The target, an HPt domain-containing protein from Polaribacter, poses a problem of mixed chemistry. Its largely helical site sets oily phenylalanines and leucines beside small serines and acidic side chains, so a binder must cover greasy surface without stranding polar groups away from water. The binder here is a nanobody, numbered sequentially along its chain rather than by an antibody scheme. Every structure and binding outcome below is computed, not measured.

Target: MQIENILTSEVVDLTSLKSFFSSDKDSLIQLVTVYLSDTKPRLALLKKSMDNVNYEEVRSICHFLKSSLGLMGVSCLEEITSLEKRAQNLDPEPIINERLQPITKVLDESIVEYQRILDQLQAL

Starting nanobody: EVQLVESGGGLVQAGGSLRLSCAASGSIGDDDFVGWYRQAPGKQRVVVASILGGYYEIYSNSVKGRFTISRDNAKNTVYLQMNSLKPEDTAVYYCWLFDGGRGGYWGQGTQVTVSS

## Step 1: positions 58 and 98

Problem: Does changing I to T at position 58 and F to L at position 98 weaken predicted binding?

Solution: Yes, it is predicted to be weaker. The binder's I58, in CDR2, lies against target S27, Q30 and L31, while its F98, in CDR3, covers target F20, G70 and L71. The variant has no reliable pose. Both changes trim nonpolar surface, but their effects cannot be separated. The start remains the running best.

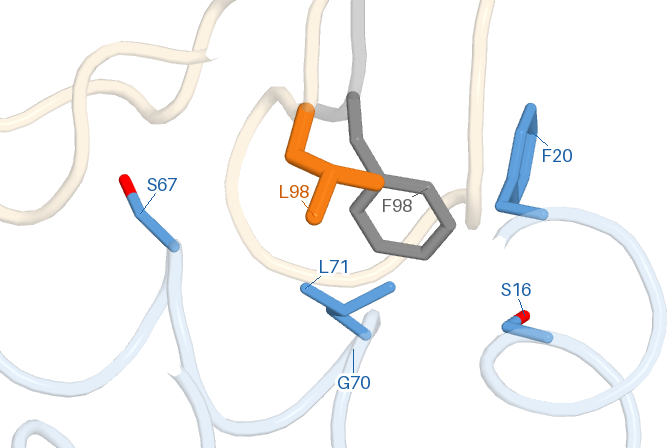
F to L at position 98 near target F20, G70 and L71, with the old side chain gray, the new one orange and target residues blue. These views use one predicted model apiece and draw its polar contacts as dashes; some don't hold up in repeat predictions, and the text doesn't count them.

## Step 2: positions 32 and 53

Problem: With D to G at position 32 and G to D at position 53, is predicted binding tighter or looser?

Solution: Neither; it is about the same, and neither change is kept. In CDR1, position 32 gives up its hydrogen bond to target S67. In CDR2, the new D53 reaches target F64 but sits near the like charge of target D38, and binder D31 leaves F64. Gains and losses may cancel.

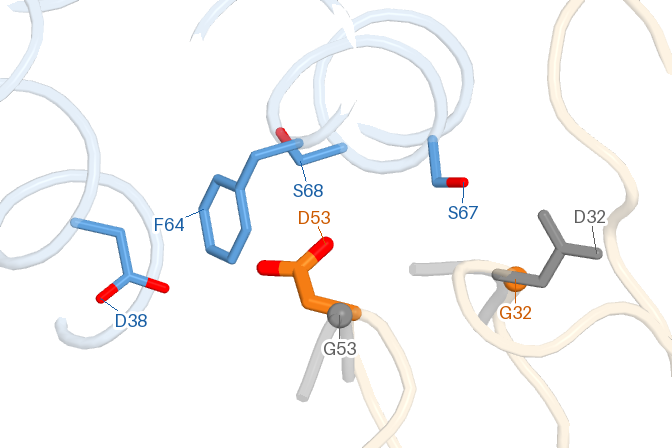
G to D at position 53 and D to G at position 32, with target D38, F64 and S67.

## Step 3: positions 31 and 100

Problem: Do D to A at position 31 and G to S at position 100 bring about stronger predicted binding?

Solution: No; it roughly matches the running best, which stays. A31 in CDR1 loses target F64 but keeps the backbone hydrogen bond to target S67, which needs no side chain. S100 in CDR3, replacing a glycine that hardly makes contact, bonds to the backbone of target K66 and touches L77. Binder Y37 also engages target F20, without net benefit.

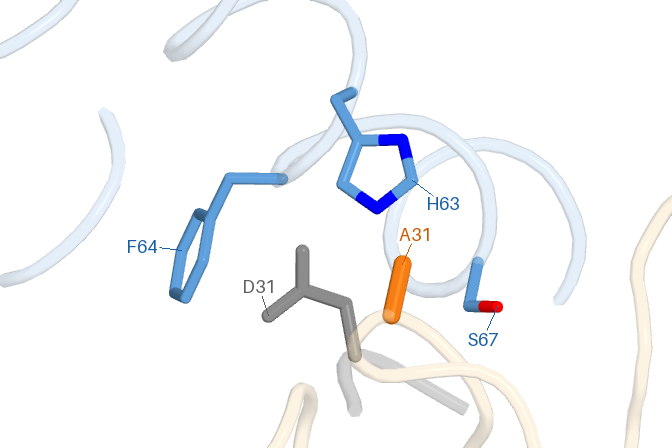
D to A at position 31, with target H63, F64 and S67.

## Step 4: position 33

Problem: Is the variant with F to I at position 33 predicted to bind less well?

Solution: No, about as well. This CDR1 residue keeps target S67 and L71 and lets go of S68, suggesting that a branched hydrocarbon can replace the ring. Binder Y37 and V47 gain contacts, while binder D31 loses target F64. The change is not adopted.

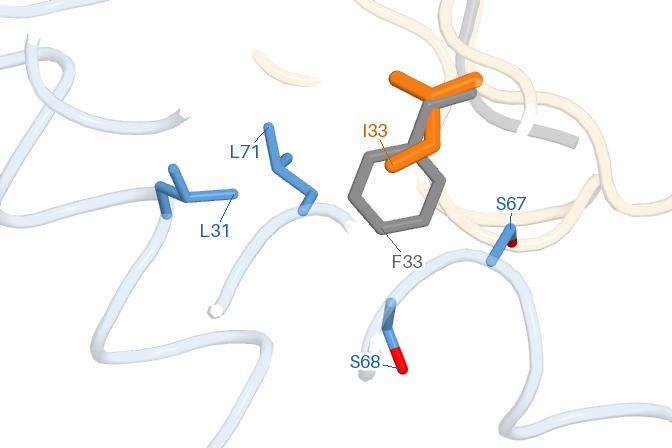
F to I at position 33, with target S67, S68 and L71.

## Step 5: positions 31 and 53

Problem: Would D to N at position 31 with G to T at position 53 give a better predicted binder?

Solution: Yes, a better one, and both changes carry forward. N31 keeps the aspartate's contacts with target F64 and S67 while shedding its charge. T53 rests on F64, where glycine had no steady contact. Binder Y37 gains target F20, including a backbone hydrogen bond, and binder F98 reaches target S16. Uncharged cover plausibly suits the F64 ring, though neither change alone can claim the credit.

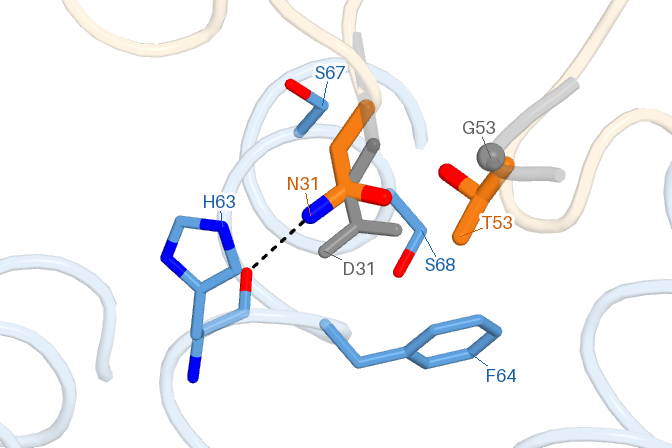
D to N at position 31 and G to T at position 53, with target H63, F64 and S67.

## Step 6: position 58

Problem: Does I to T at position 58, by itself, make a weaker binder in the model?

Solution: Yes, predicted binding weakens, so isoleucine stays. In the running best it leans on target Q30; with threonine, no dependable pose emerges. Threonine is also branched, but shorter and more polar, so isoleucine's nonpolar reach may matter.

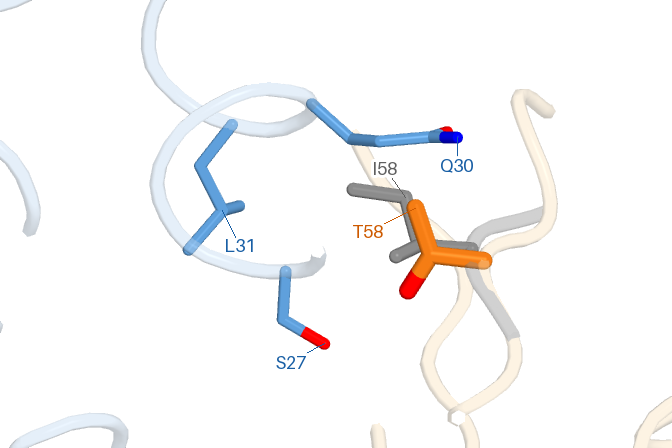
I to T at position 58, with target S27, Q30 and L31.

## Step 7: position 100

Problem: Does G to A at position 100 tighten or loosen modelled binding?

Solution: Neither; it is about level. Glycine only grazes target K66, S67, G70 and L77, whereas alanine's methyl settles against L77. That contact seems too small to matter alone, and the running best stands.

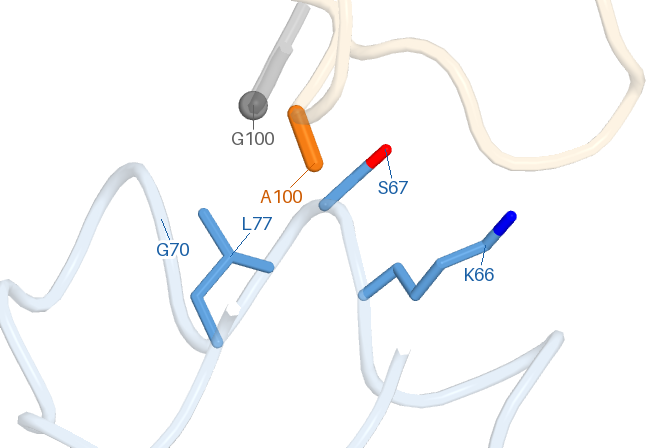
G to A at position 100, with target K66, S67, G70 and L77.

## Step 8: position 52

Problem: Does L to Y at position 52 bring about stronger predicted binding?

Solution: No; it about matches the running best and is not kept. This CDR2 leucine touches target L31, and tyrosine adds V34, S68 and L71. However, binder Y37 loses its hydrogen bond to target F20, and binder F98 leaves target S16, perhaps offsetting the wider coverage.

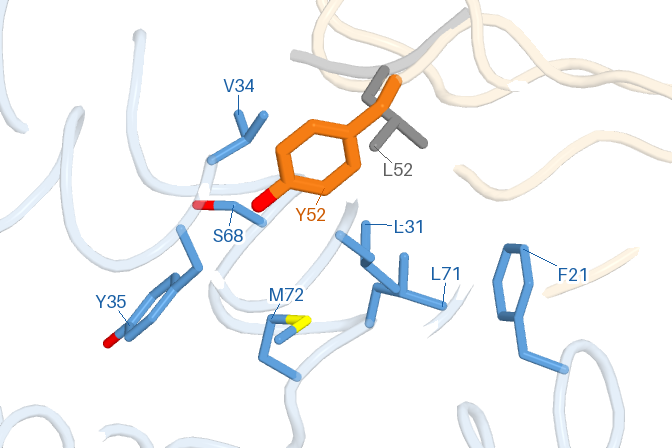
L to Y at position 52, with target L31, V34, S68 and L71.

## Step 9: positions 33, 56 and 58

Problem: With F to S at position 33, Y to I at position 56 and I to H at position 58, does the variant bind less well in the model?

Solution: Yes, less well, and it is dropped. The original residues meet target S67, S68 and L71 (position 33), V34 and D38 (position 56, in CDR2), and Q30 (position 58). The variant cannot be placed with confidence. Polar replacements at 33 and 58 are plausible causes, but no change is isolated.

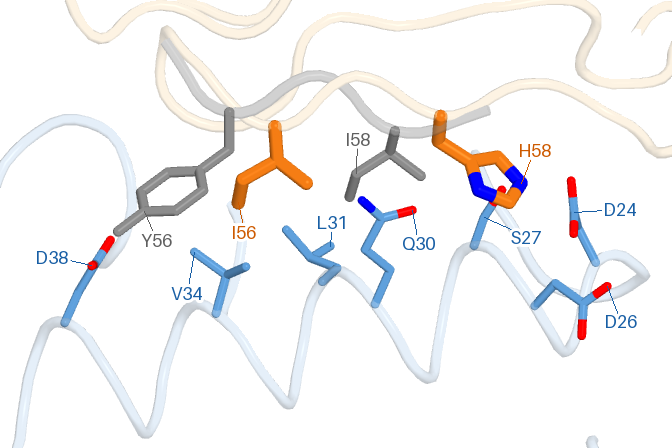
I to H at position 58 and Y to I at position 56, with target Q30, V34 and D38.

## Step 10: position 52

Problem: Would ordering L to I at position 52 give me a better predicted binder?

Solution: Yes, and it becomes the running best. Isoleucine keeps target L31 and adds V34, although binder N31 loses its backbone bond to target S67. Branching closer to the backbone may fit this oily patch without a ring's bulk.

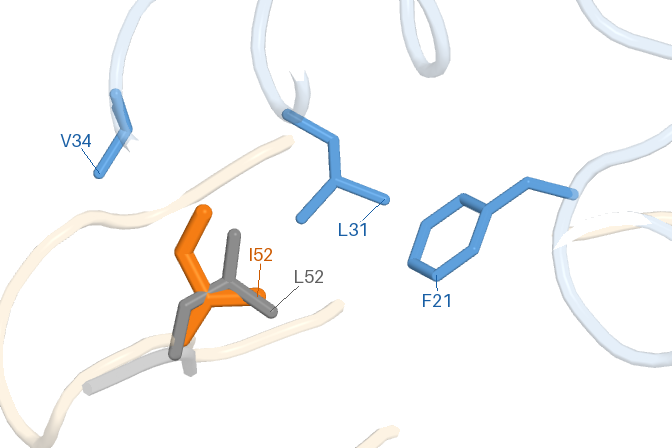
L to I at position 52, with target F21, L31 and V34.

## Step 11: positions 32, 52 and 58

Problem: Do D to K at position 32, I to F at position 52 and I to L at position 58 weaken predicted binding?

Solution: Yes, it is predicted to be far weaker, and none is kept. K32 loses the hydrogen bond to target S67. F52 spreads from target L31 and V34 onto S68 and L71, while binder F33 shifts from S67 and S68 to target F21. L58 keeps target L31 but loses S27 and Q30. The new ring may displace its neighbour, though any of these changes could contribute.

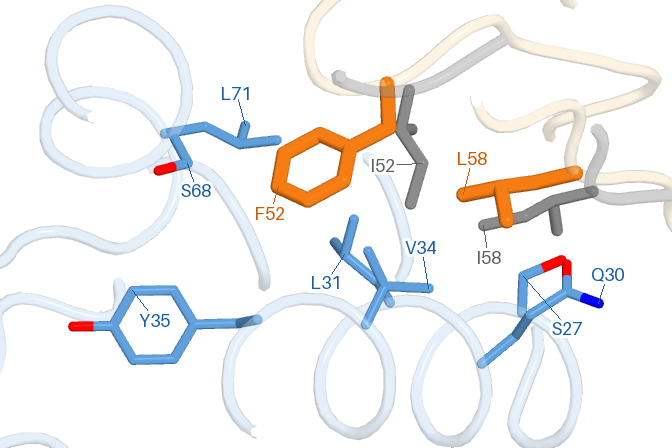
I to F at position 52 and I to L at position 58, with target Q30, L31, V34 and L71.

## Step 12: position 56

Problem: With Y to T at position 56, is predicted binding tighter or looser?

Solution: Tighter, so the change carries forward. Tyrosine rests on target V34, which threonine merely brushes. Meanwhile binder T53 forms a hydrogen bond to target D38, and binder N31 regains its bond to target S67. Removing the ring may let neighbouring residues seat better.

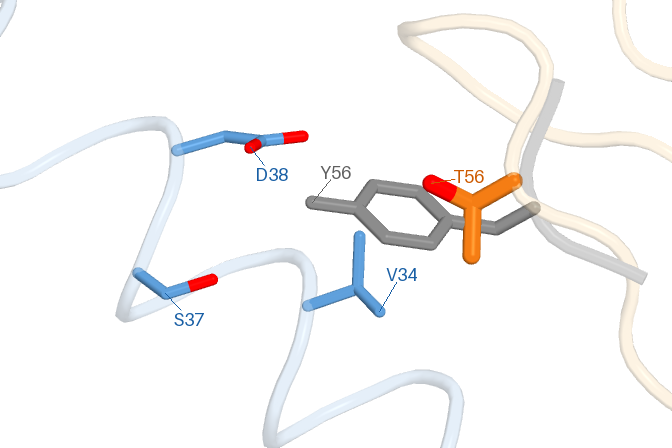
Y to T at position 56, with target V34, S37 and D38.

## Step 13: positions 33, 52 and 100

Problem: Do F to I at position 33, I to L at position 52 and G to A at position 100 bring about stronger predicted binding?

Solution: Yes, stronger binding is predicted, and all are kept. I33 holds target S67 and L71 without S68, and L52 retains target L31 and V34. A100 trades a backbone bond to target S67 for contact with L77. Binder D30 bonds to target H63 and binder T56 settles on V34, while some contacts go, including the bond from binder T53 to target D38. Earlier, I33 and A100 were each neutral and leucine trailed isoleucine, so the gain probably depends on context.

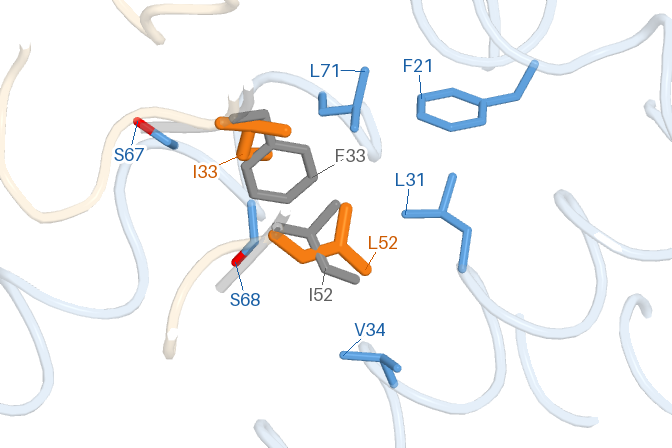
F to I at position 33 and I to L at position 52, with target L31, V34, S67 and L71.

## Step 14: position 53

Problem: Is the variant with T to R at position 53 predicted to bind less well?

Solution: Yes, far less well, so threonine stays. Arginine keeps target F64 and adds a salt bridge to target D38, so the contacts do not explain the loss. Confining a long, charged side chain may cost more than the pairing returns.

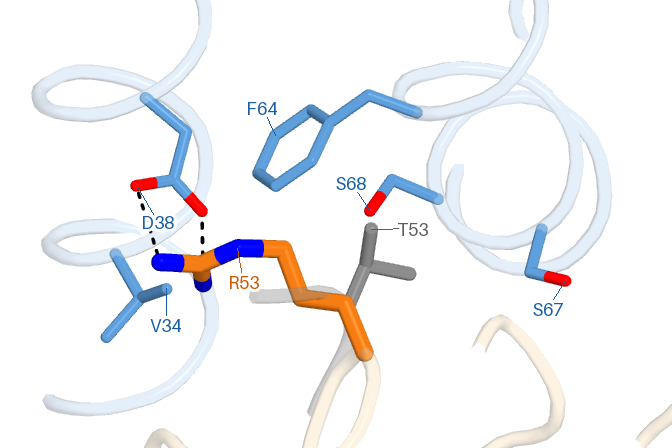
T to R at position 53, with target D38 and F64.

## Step 15: positions 52, 54 and 58

Problem: Would L to F at position 52, G to Y at position 54 and I to L at position 58 give a better predicted binder?

Solution: No, a worse one, and it is set aside. F52 extends beyond target L31 and V34 to Y35, S68, L71 and M72. Y54 in CDR2 finds no steady partner where glycine skimmed target F64. Position 58 moves from target Q30 to L31, and binder N31 loses a hydrogen bond to target H63. The cause is not isolated.

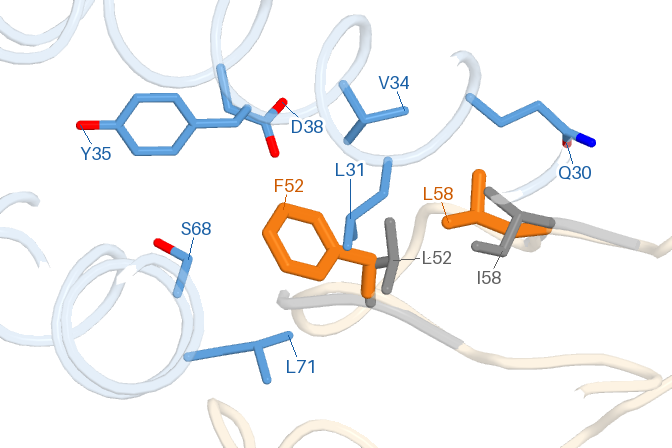
L to F at position 52 and I to L at position 58, with target Q30, L31, V34 and Y35.

## Step 16: positions 33, 58 and 59

Problem: Do I to L at position 33, I to L at position 58 and Y to Q at position 59 weaken predicted binding?

Solution: Yes, the predicted loss is large, and none is kept. L33 still meets target S67 and L71, L58 adds target L31 to Q30, and Q59 in CDR2 preserves the backbone bond to Q30. In the framework, binder Y37 loses target F20 and binder N61 stops resting on target D26, although binder R45 gains hydrogen bonds. Altered side-chain shapes may shift the whole binder.

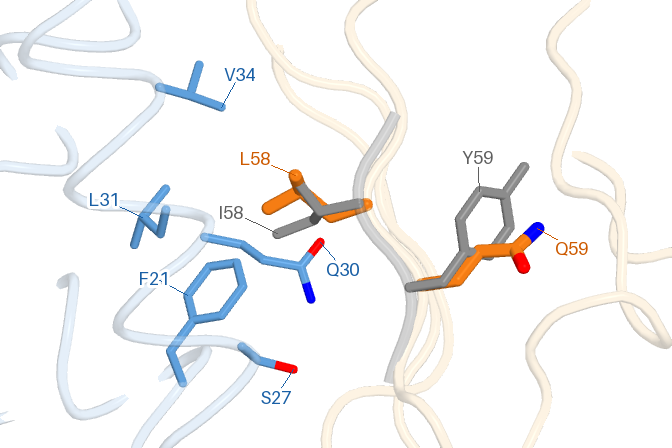
I to L at position 58 and Y to Q at position 59, with target S27, Q30 and L31.

## What this target wants

The overall best comes from step 13 and is predicted to bind far better than the start, with a confidently modelled interface. It differs by N31, I33, T53, T56 and A100.

Final nanobody: EVQLVESGGGLVQAGGSLRLSCAASGSIGDNDIVGWYRQAPGKQRVVVASILTGYTEIYSNSVKGRFTISRDNAKNTVYLQMNSLKPEDTAVYYCWLFDAGRGGYWGQGTQVTVSS

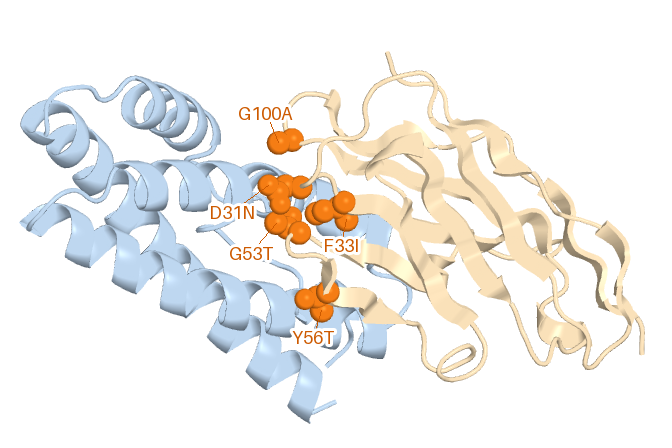
The whole final complex, with the target pale blue, the binder pale orange and side chains that differ from the start as orange spheres.

The predictions favor an aromatic cover for target F20 and F21, supplied by binder Y37, W96, F98 and W106 alongside V47, though these positions are barely tested. They favor medium-sized hydrocarbons at binder position 33, against target L71, and position 52, against target L31 and V34. Small, uncharged residues suit position 53 by target F64, position 56 by V34 and position 100 by L77. Polar binder residues D30, N31 and D32 supply hydrogen bonds to target H63 and S67.

The predictions also favor keeping isoleucine at 58, beside target Q30: every variant replacing it fares worse, though only threonine is tested alone. They argue against arginine at 53 despite its salt bridge, and against expecting a gain from a ring at 52, which touches more of the target yet appears in no improved design.